# Choosing residues for a minibinder against ribosomal protein bS6

The target is small ribosomal subunit protein bS6 from Chloroflexota; the sequence shown may be one domain of it.

Target sequence: MREYELVFMIRPEVTDDELPGVVDRVKQIVADCGGTIARLTSWGRRKLAYPIANALEATYMLAHLQLEPSTALKLEANLRLADDVLRHLLVRSEGWGQVTAIPSSGEESKESSHGQSE

Starting binder, 63 residues: SQEEMYASMPEFANEGLRKGISYEKVVKEWEKKFKKENGHFSEQEIQIALKYFKLIAKFIYSQ

Predicted complex (target, then binder):
Amino acid sequence: MREYELVFMIRPEVTDDELPGVVDRVKQIVADCGGTIARLTSWGRRKLAYPIANALEATYMLAHLQLEPSTALKLEANLRLADDVLRHLLVRSEGWGQVTAIPSSGEESKESSHGQSE
Amino acid sequence: SQEEMYASMPEFANEGLRKGISYEKVVKEWEKKFKKENGHFSEQEIQIALKYFKLIAKFIYSQ
């Protein structure tokens, strides 16, 4: 088991009501690879520098997970097949102990976008 | 606020990419702004925040 950081983007068509279901599917993909998510946070819905798959924005998520290195390629392959995940980046972490610098709230309750775009 | 700086990391990196700013430069610009707005943070706290900015910026710039 090694510590990993997974950044992924969720399609803008996923509503705030649908987001927990997409997150659960990602959790299941990790679990199917024998991994465990220790923490999941959101940077929220953000504008993209350029359109990706005709999207002009996406929801950015950060997961801290433990995974056997031998299953990392399987996890990445399964994430590429997930329809709601536009892109991902899986990197080996050198430690999670400083995550307090990243917002832990997945859905910022004060964000005006939660009802229509997030 | 510091929460807004953390939450806006992807937007800062996306804006830099859109403007044609190199990865190395956008990281330095973010660090300078973060230190200016959060000057009470220890060097360790600054390096932790910088680690996560580098992670999301690497992701965004690899598009």
């Amino acid at each position: 088991m090694r510590e990993y950081e997974l950044v992924f983007m969720i399609r803008p068509e996923v509503t705030d009501d649908e987001l927990p279901g997409v997150v659960d599917r990602v959790k299941q993909i990790v679990a199917d690879c024998g991994g465990t998510i220790a923490r999941l946070t959101s940077w929220g819905r953000r504008k993209l520098a350029y359109p990706i798959a005709n999207a002009l924005e996406a929801t950015y998520m950060l997961a801290h997970l433990q995974l056997e290195p031998s299953t990392a390629l399987k996890l990445e392959a399964n994430l590429r097949l997930a329809d709601d995940v536009l892109r991902h980046l899986l990197v080996r972490s050198e430690g999670w102990g400083q995550v307090t610098a990243i917002p832990s709230s997945g859905e910022e309750s004060k964000e005006s976008s939660h009802g229509q775009s997030e | 606020s510091q929460e807004e700086m953390y939450a806006s990391m992807p937007e800062f990196a996306n804006e830099g990419l859109r403007k044609g700013i190199s990865y190395e430069k956008v990281v330095k610009e973010w660090e300078k702004k973060f230190k200016k707005e959060n000057g009470h943070f220890s060097e360790q706290e600054i390096q932790i925040a910088l680690k996560y900015f580098k992670l999301i910026a690497k992701f965004i710039y690899s598009q």

Every structure and every effect on binding below is a structure prediction model's estimate, presumably a reasonable one, and nothing here has been measured.

1. In a hypothetical where the current lead, here the starting design, acquires Y6L, R18W and K51L, which direction would binding move? Downward, most likely, by prediction, so the lead stays. In the lead, Y6 and R18 sit on the binder's helix 1: Y6 lies against the target's P103 and its backbone hydrogen-bonds to W43, while R18 rests on A49. On helix 3, K51 pairs its charge with the target's E5 and hydrogen-bonds to the backbone of G95. The model finds no dependable placement for the candidate. Leucine cannot make K51's salt bridge, which may contribute, but the three replacements are not separated.

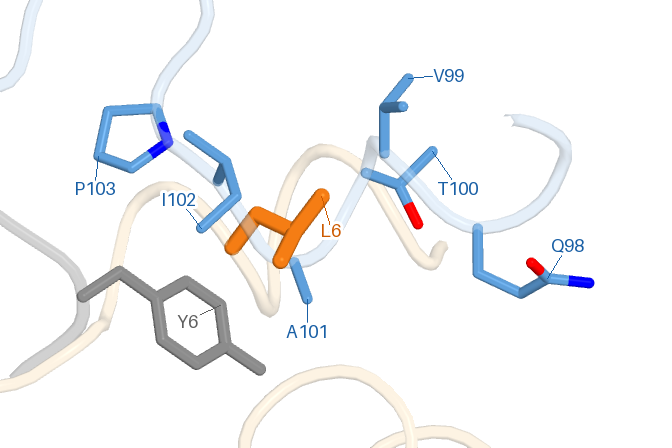
The Y6L replacement near target residues Q98 to P103, with the old side chain in gray, the new one in orange and the target in blue. In every panel, a dashed line is a polar contact in that particular model; only those that persist from model to model count as bonds in the text.

2. What are E3D, E11L and L55Y likely to do to binding? Likely diminish it, the model predicts, and the lead is unchanged. On helix 1, E3 only grazes the target's P103, but E11 forms a salt bridge with R46. On helix 3, L55 lies against E5 and V7. The candidate has no reliable modelled pose, so its new contacts cannot be read. One plausible cost is E11L, since leucine has no charge to offer R46, though L55Y could matter as much.

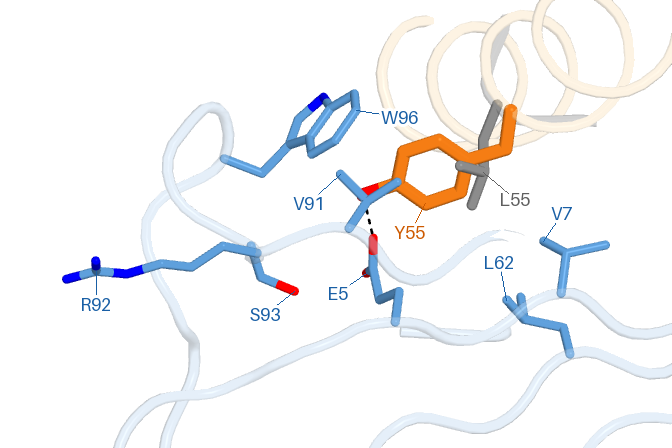
The L55Y replacement, with target residues E5, V7, L62, V91, R92, S93 and W96.

3. Evaluate E3D alone: better binder, worse binder, or equivalent? Equivalent, by prediction, and the lead is kept. Near the start of helix 1, E3 makes only a slight contact with the target's P103, and the shorter D3 makes no steady one. Both side chains are acidic, and so little contact is at stake that a flat result seems reasonable.

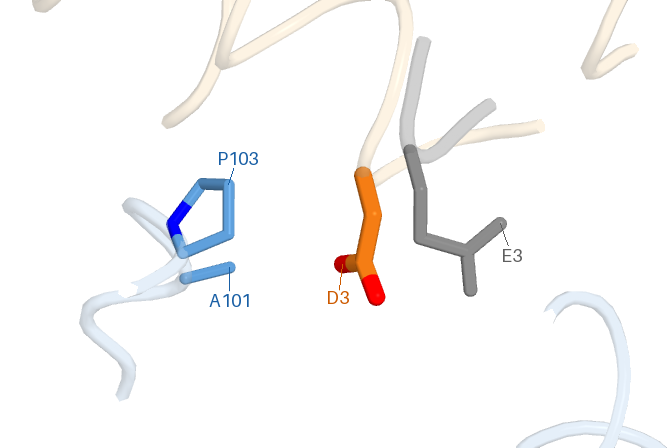
The E3D replacement, with target residues A101 and P103.

4. I'd be much obliged if you could tell me whether Y6I, A7I and Q63E together improve the affinity of this binder for the target. No, predicted affinity drops, and the lead stands. In the lead, the backbones of Y6 and A7 on helix 1 hydrogen-bond to the target's W43 and R46, and Q63, at the chain's end, lies against R87. The candidate gets no trustworthy pose. The larger I7 may crowd helix 1 where A7 was small, but that is a guess: nothing shows which replacement does the harm.

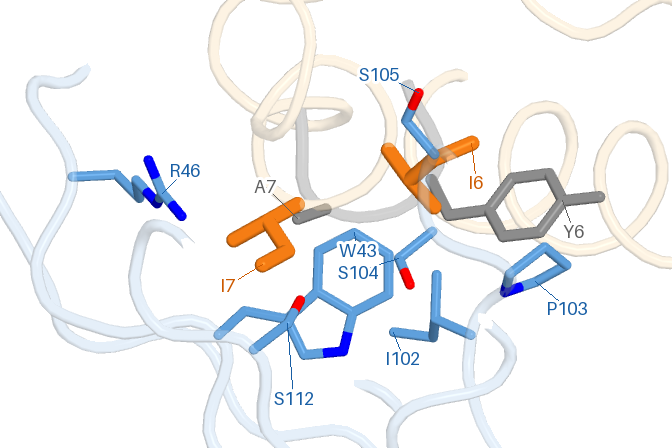
The Y6I and A7I replacements, with target residues W43, R46, I102, P103, S104, S105 and S112.

5. Is this binder a worse binder after P10W than the current lead is? No, it is predicted to bind better, and W10 is carried forward. On helix 1, P10 touches the target's W43, R46 and Y60. W10 covers the same three and adds a side-chain hydrogen bond to the backbone of K47. Elsewhere, E3 gains a salt bridge with R46, and Q2 and M5 reach I102, while the backbone bonds of Y6 and A7 disappear. The gain probably reflects tryptophan's larger aromatic surface beside W43 and Y60, plus its ability to hydrogen-bond.

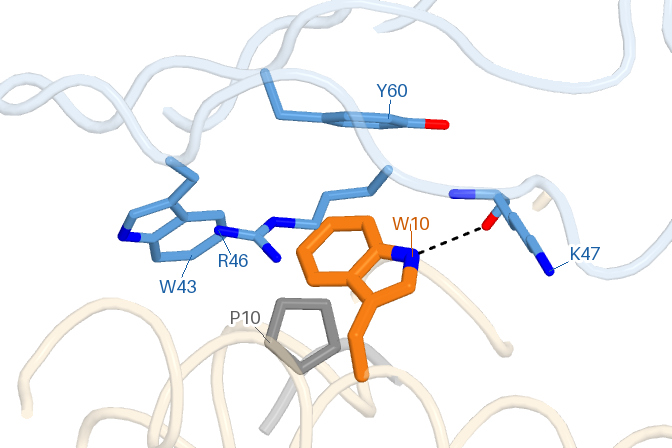
The P10W replacement, with target residues W43, R46, K47 and Y60.

6. In a hypothetical where the current lead acquires I56M, which direction would binding move? Upward, most likely, in the model's view, and M56 joins the lead. This helix 3 position faces the target's W43 before and after. Other residues gain contacts: Y6 with T41, L17 with A49, and Q63 with L48. Methionine is longer and more flexible than isoleucine yet still greasy, so it may settle more easily against the tryptophan.

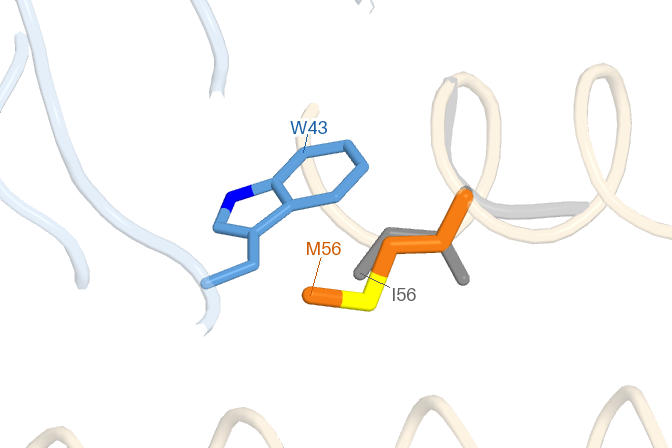
The I56M replacement, with target residue W43.

7. What are Y6K, W10L and I48Y likely to do to binding? Likely diminish it, by prediction, and the lead stays. The whole pose shifts. On helix 1, K6 trades Y6's contacts with the target's T41 and I102 for a salt bridge with E5, and keeps W43. L10 retains W43 and Y60 but loses R46 and the bond to K47's backbone. On helix 3, I48 leaves V99 and P103, and Y48 lands by E94, G95 and W96. The lost tryptophan contacts may outweigh the new charge pair, but the trio cannot be untangled here.

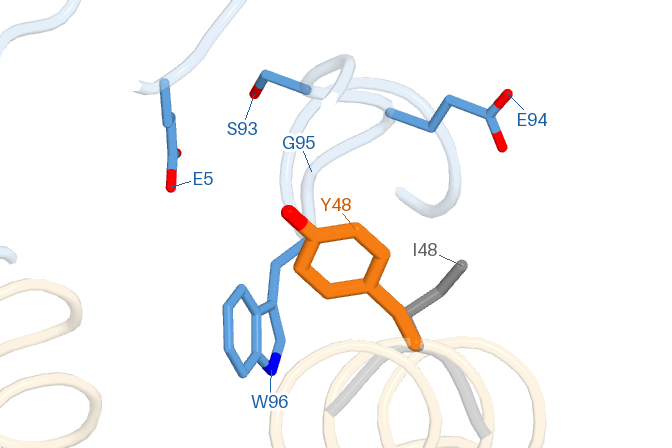
The I48Y replacement, with target residues E5, S93, E94, G95 and W96.

8. Evaluate I48Y alone: better binder, worse binder, or equivalent? Worse binder, and by a large predicted margin, so I48 remains. On helix 3, I48 lies against the target's V99 and P103; Y48 keeps V99, drops P103 and picks up W96. L17 also loses A49, though Q63 gains R87. These modest exchanges do not explain so large a fall. Perhaps the bulkier, more polar ring suits this particular pose poorly.

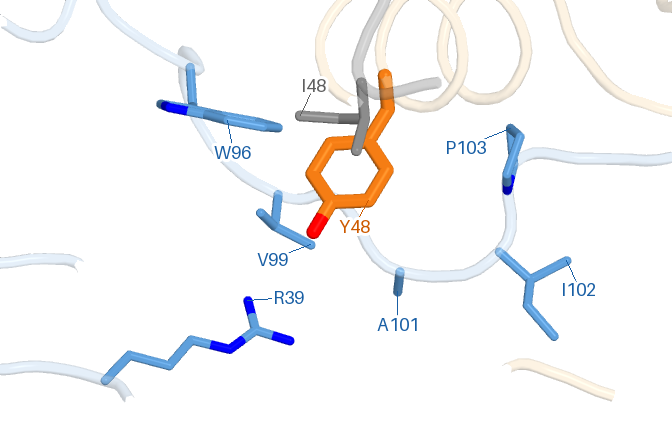
The I48Y replacement, with target residues R39, W96, V99, A101, I102 and P103.

9. I'd be much obliged if you could tell me whether M5R, E45I and S62T improve the affinity of this binder for the target. No, predicted affinity drops a long way, and the lead is untouched. The pose shifts. On helix 1, M5 rests on the target's I102, while R5 moves to V99 and T100. On helix 3, E45 gives up P103 and I45 touches I102; position 62 only grazes R87 either way. E3 loses its salt bridge with R46, though E11 gains one. Exchanging greasy M5 for a charged arginine may hurt, but the contacts do not settle it.

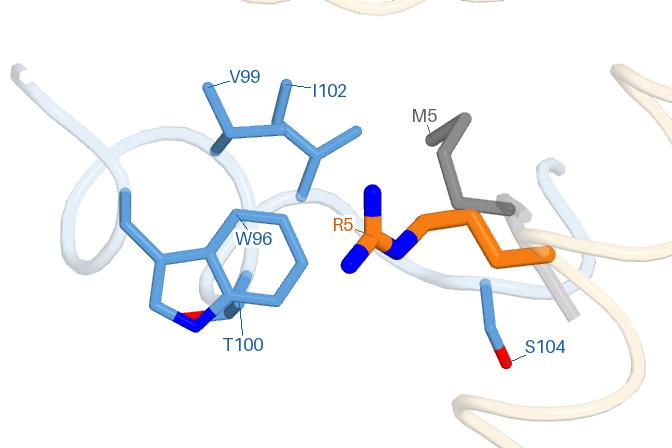
The M5R replacement, with target residues W96, V99, T100, I102 and S104.

10. Is this binder a worse binder after N14D, L17K and F41P than the current lead is? Yes, it is predicted to bind far worse, and the lead stays. On helix 1, N14 hydrogen-bonds to the backbone of the target's K47 and A49; D14 only touches A49. L17 packs against A49 and Y50, whereas K17 holds nothing steadily. F41, in a loop, loses P103 on becoming proline. Three sets of contacts shrink at once, and a charged lysine is probably a poor stand-in for greasy L17, but the blame cannot be divided.

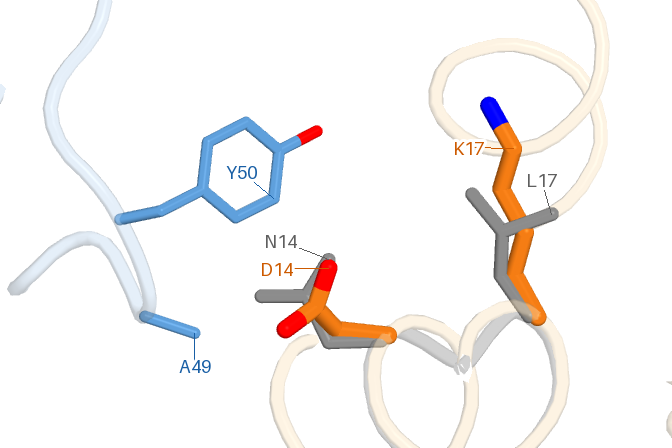
The N14D and L17K replacements, with target residues A49 and Y50.

11. In a hypothetical where the current lead acquires Y6K, W10L and E11D, which direction would binding move? Upward, most likely, by prediction, and all three are carried forward. In a shifted pose, K6 forms a salt bridge with the target's E5 and lies against W43 and W96. L10 still covers W43, R46 and Y60, without W10's bond to K47's backbone. D11 pairs with R46, which E11 did not touch in the lead, and E3 turns to R39. The new pairs of opposite charge are a likely source of the gain, shared among the trio.

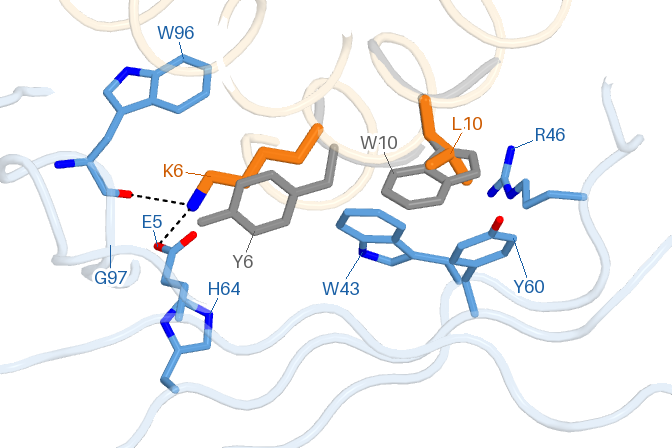
The Y6K and W10L replacements, with target residues E5, W43, R46, Y60, H64, W96 and G97.

12. What's Q2N likely to do to binding? Likely nothing, the model predicts, so Q2 stays. In the loop before helix 1, Q2 rests on the target's W96, T100 and A101 and hydrogen-bonds to T100's backbone. N2 instead bonds to the backbone of W96 and G97 and to T100, and touches G97. Both residues carry the same amide group, so one set of polar contacts probably stands in for another.

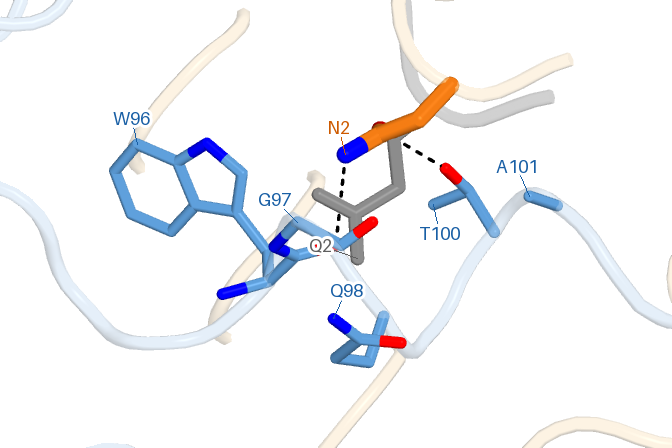
The Q2N replacement, with target residues W96, G97, Q98, T100 and A101.

13. Evaluate E3K, K58E and I60T: better binder, worse binder, or equivalent? Worse binder, by a large predicted margin, and the lead remains. E3 on helix 1 now holds a salt bridge with the target's R39 and a hydrogen bond to H64. On helix 3, K58 touches nothing steadily and I60 barely meets Y60 and R87. The candidate yields no dependable pose. E3K puts a positive charge where R39 is also positive, a likely source of trouble, though it is not isolated.

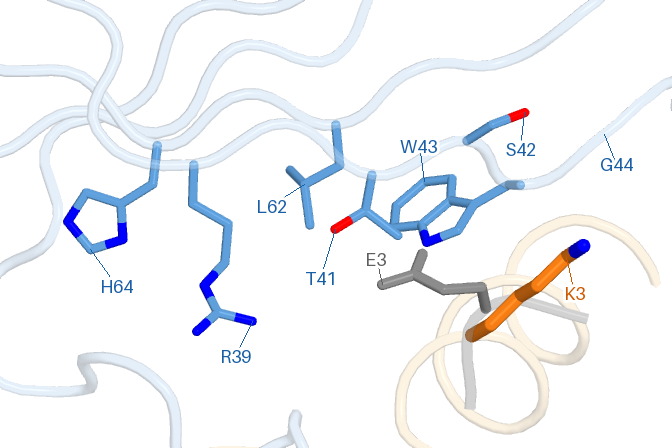
The E3K replacement, with target residues R39, T41, S42, W43, G44, L62 and H64.

14. I'd be much obliged if you could tell me whether S1M, E3D and I48Y improve the affinity of this binder for the target. Yes, predicted affinity improves, and all three join the lead. D3 keeps the salt bridge with the target's R39, bonds to T41 and H64, touches L62, and gains a backbone hydrogen bond to W43. On helix 3, I48 leaves W96 and Y48 meets G97 and V99, while Y52 gains E5. M1 touches nothing steadily. The pose has shifted since I48Y was tried alone, so tyrosine's fit at 48 seems to depend on its surroundings.

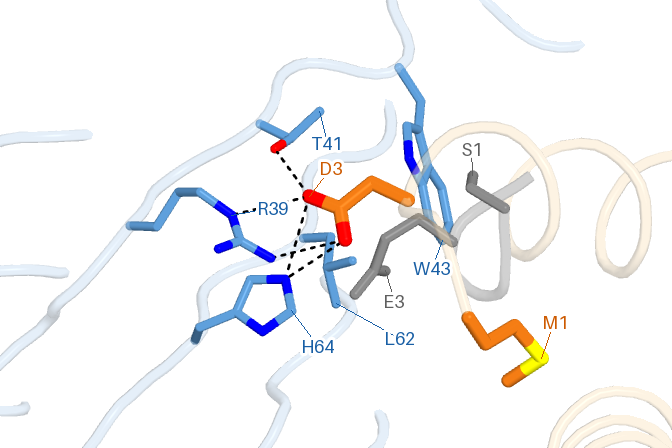
The E3D and S1M replacements, with target residues R39, T41, W43, L62 and H64.

15. Is this binder a worse binder after N14K, Q44E and Y48W than the current lead is? Yes, far worse by prediction, and the lead is kept. On helix 1, N14 touches the target's L48 and hydrogen-bonds to A49's backbone; K14 bonds to K47's backbone instead. On helix 3, Q44 loses a faint contact with W96, and W48 leaves G97 and V99 for W96. The pose shifts, and L10 loses R46. Tryptophan's extra bulk may not fit where Y48 sits, but N14K could be equally costly.

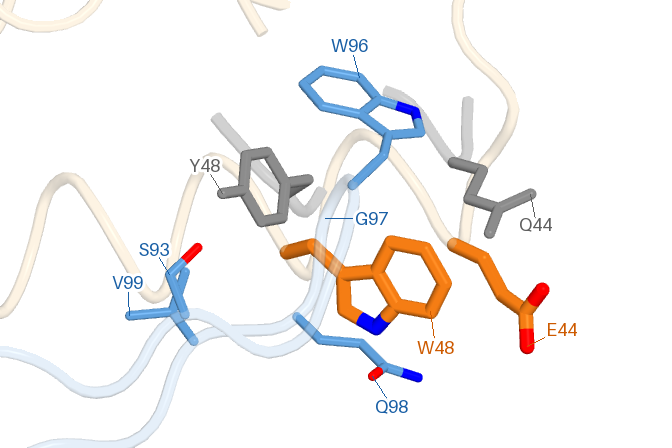
The Y48W and Q44E replacements, with target residues S93, W96, G97, Q98 and V99.

16. In a hypothetical where the current lead acquires L10E, Y52F and L55I, which direction would binding move? Downward, most likely, and far down by prediction; the lead holds. L10 on helix 1 covers the target's W43, R46 and Y60. On helix 3, Y52 hydrogen-bonds to E5, and L55 lies along V91, V99, T100 and A101. The candidate has no reliable pose. Phenylalanine lacks the hydroxyl that could bond to E5, and a charged E10 is an unlikely match for two aromatic neighbors; either may contribute.

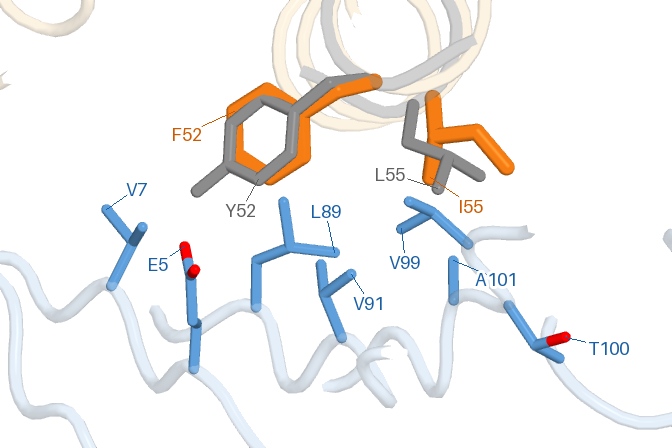
The L55I and Y52F replacements, with target residues E5, V7, L89, V91, V99, T100 and A101.

17. What are A7N, N14F and R18Y likely to do to binding? Likely diminish it, and by a lot, the model predicts, so the lead stays. All three sit on helix 1. N7 exchanges A7's packing on the target's W43 for a hydrogen bond. F14 gives up L48 and the bond to A49's backbone for R46 and Y60. R18 lies against K47 and A49, despite its like charge near K47, whereas Y18 barely touches R46 and K47. The pose shifts and D3 loses its backbone bond to W43. Phenylalanine cannot replace N14's hydrogen bond, a probable part of the loss.

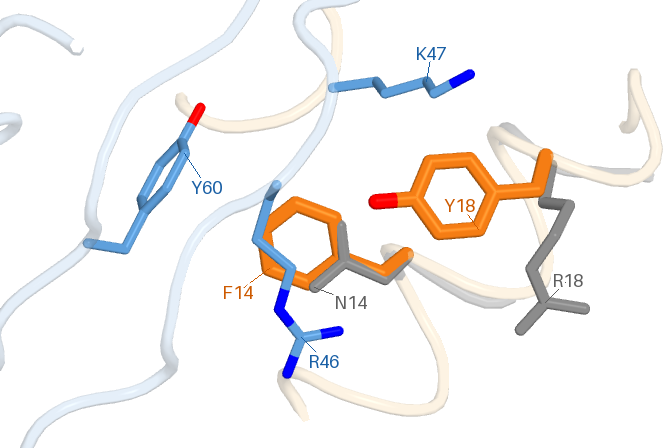
The N14F and R18Y replacements, with target residues R46, K47 and Y60.

18. Evaluate F59Y: better binder, worse binder, or equivalent? Worse binder, by prediction, and F59 stays. On helix 3, both F59 and Y59 lie against the target's R87, H88 and L89, with the same backbone hydrogen bond to R87. The contacts therefore do not explain the loss. Tyrosine's added hydroxyl may be unwelcome in a spot that favors a plain greasy ring.

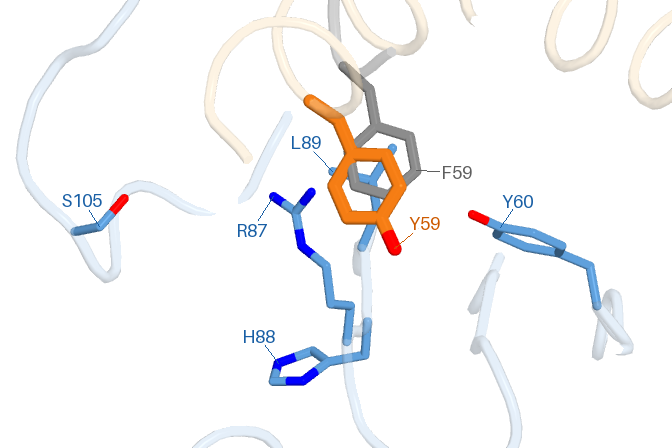
The F59Y replacement, with target residues Y60, R87, H88, L89 and S105.

The best design overall is therefore the lead from paragraph 14, carrying S1M, E3D, Y6K, P10L, E11D, I48Y and I56M relative to the start. It is predicted to bind far better than the starting design, with a confidently modelled interface.

Final binder: MQDEMKASMLDFANEGLRKGISYEKVVKEWEKKFKKENGHFSEQEIQYALKYFKLMAKFIYSQ

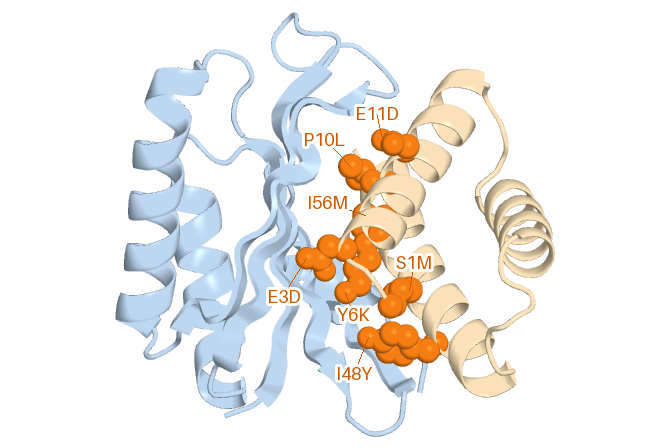
The whole final complex, with the target in pale blue, the binder in pale orange and the side chains that differ from the start as orange spheres.

What does this target want from a binder? The predictions favor a helix 1 that matches charge around a greasy center: an acid at 3 for the target's R39, lysine at 6 for E5, aspartate at 11 for R46, and a greasy residue at 10 against W43 and Y60. Tryptophan at 10 helps by itself; leucine succeeds only in company. Keeping N14, L17 and R18 looks prudent, since every candidate that changes them is predicted to be worse, though always alongside other replacements.

On helix 3, they favor methionine at 56 against W43 and phenylalanine at 59 by R87 to L89, both supported by single replacements. Y52 and L55 are worth keeping, with less certainty. Tyrosine at 48 depends on the pose: it is harmful alone in an earlier lead, yet part of a later gain. The predictions advise against placing positive charge near R39, or removing the acid that faces R46, with the caution that neither was tested alone.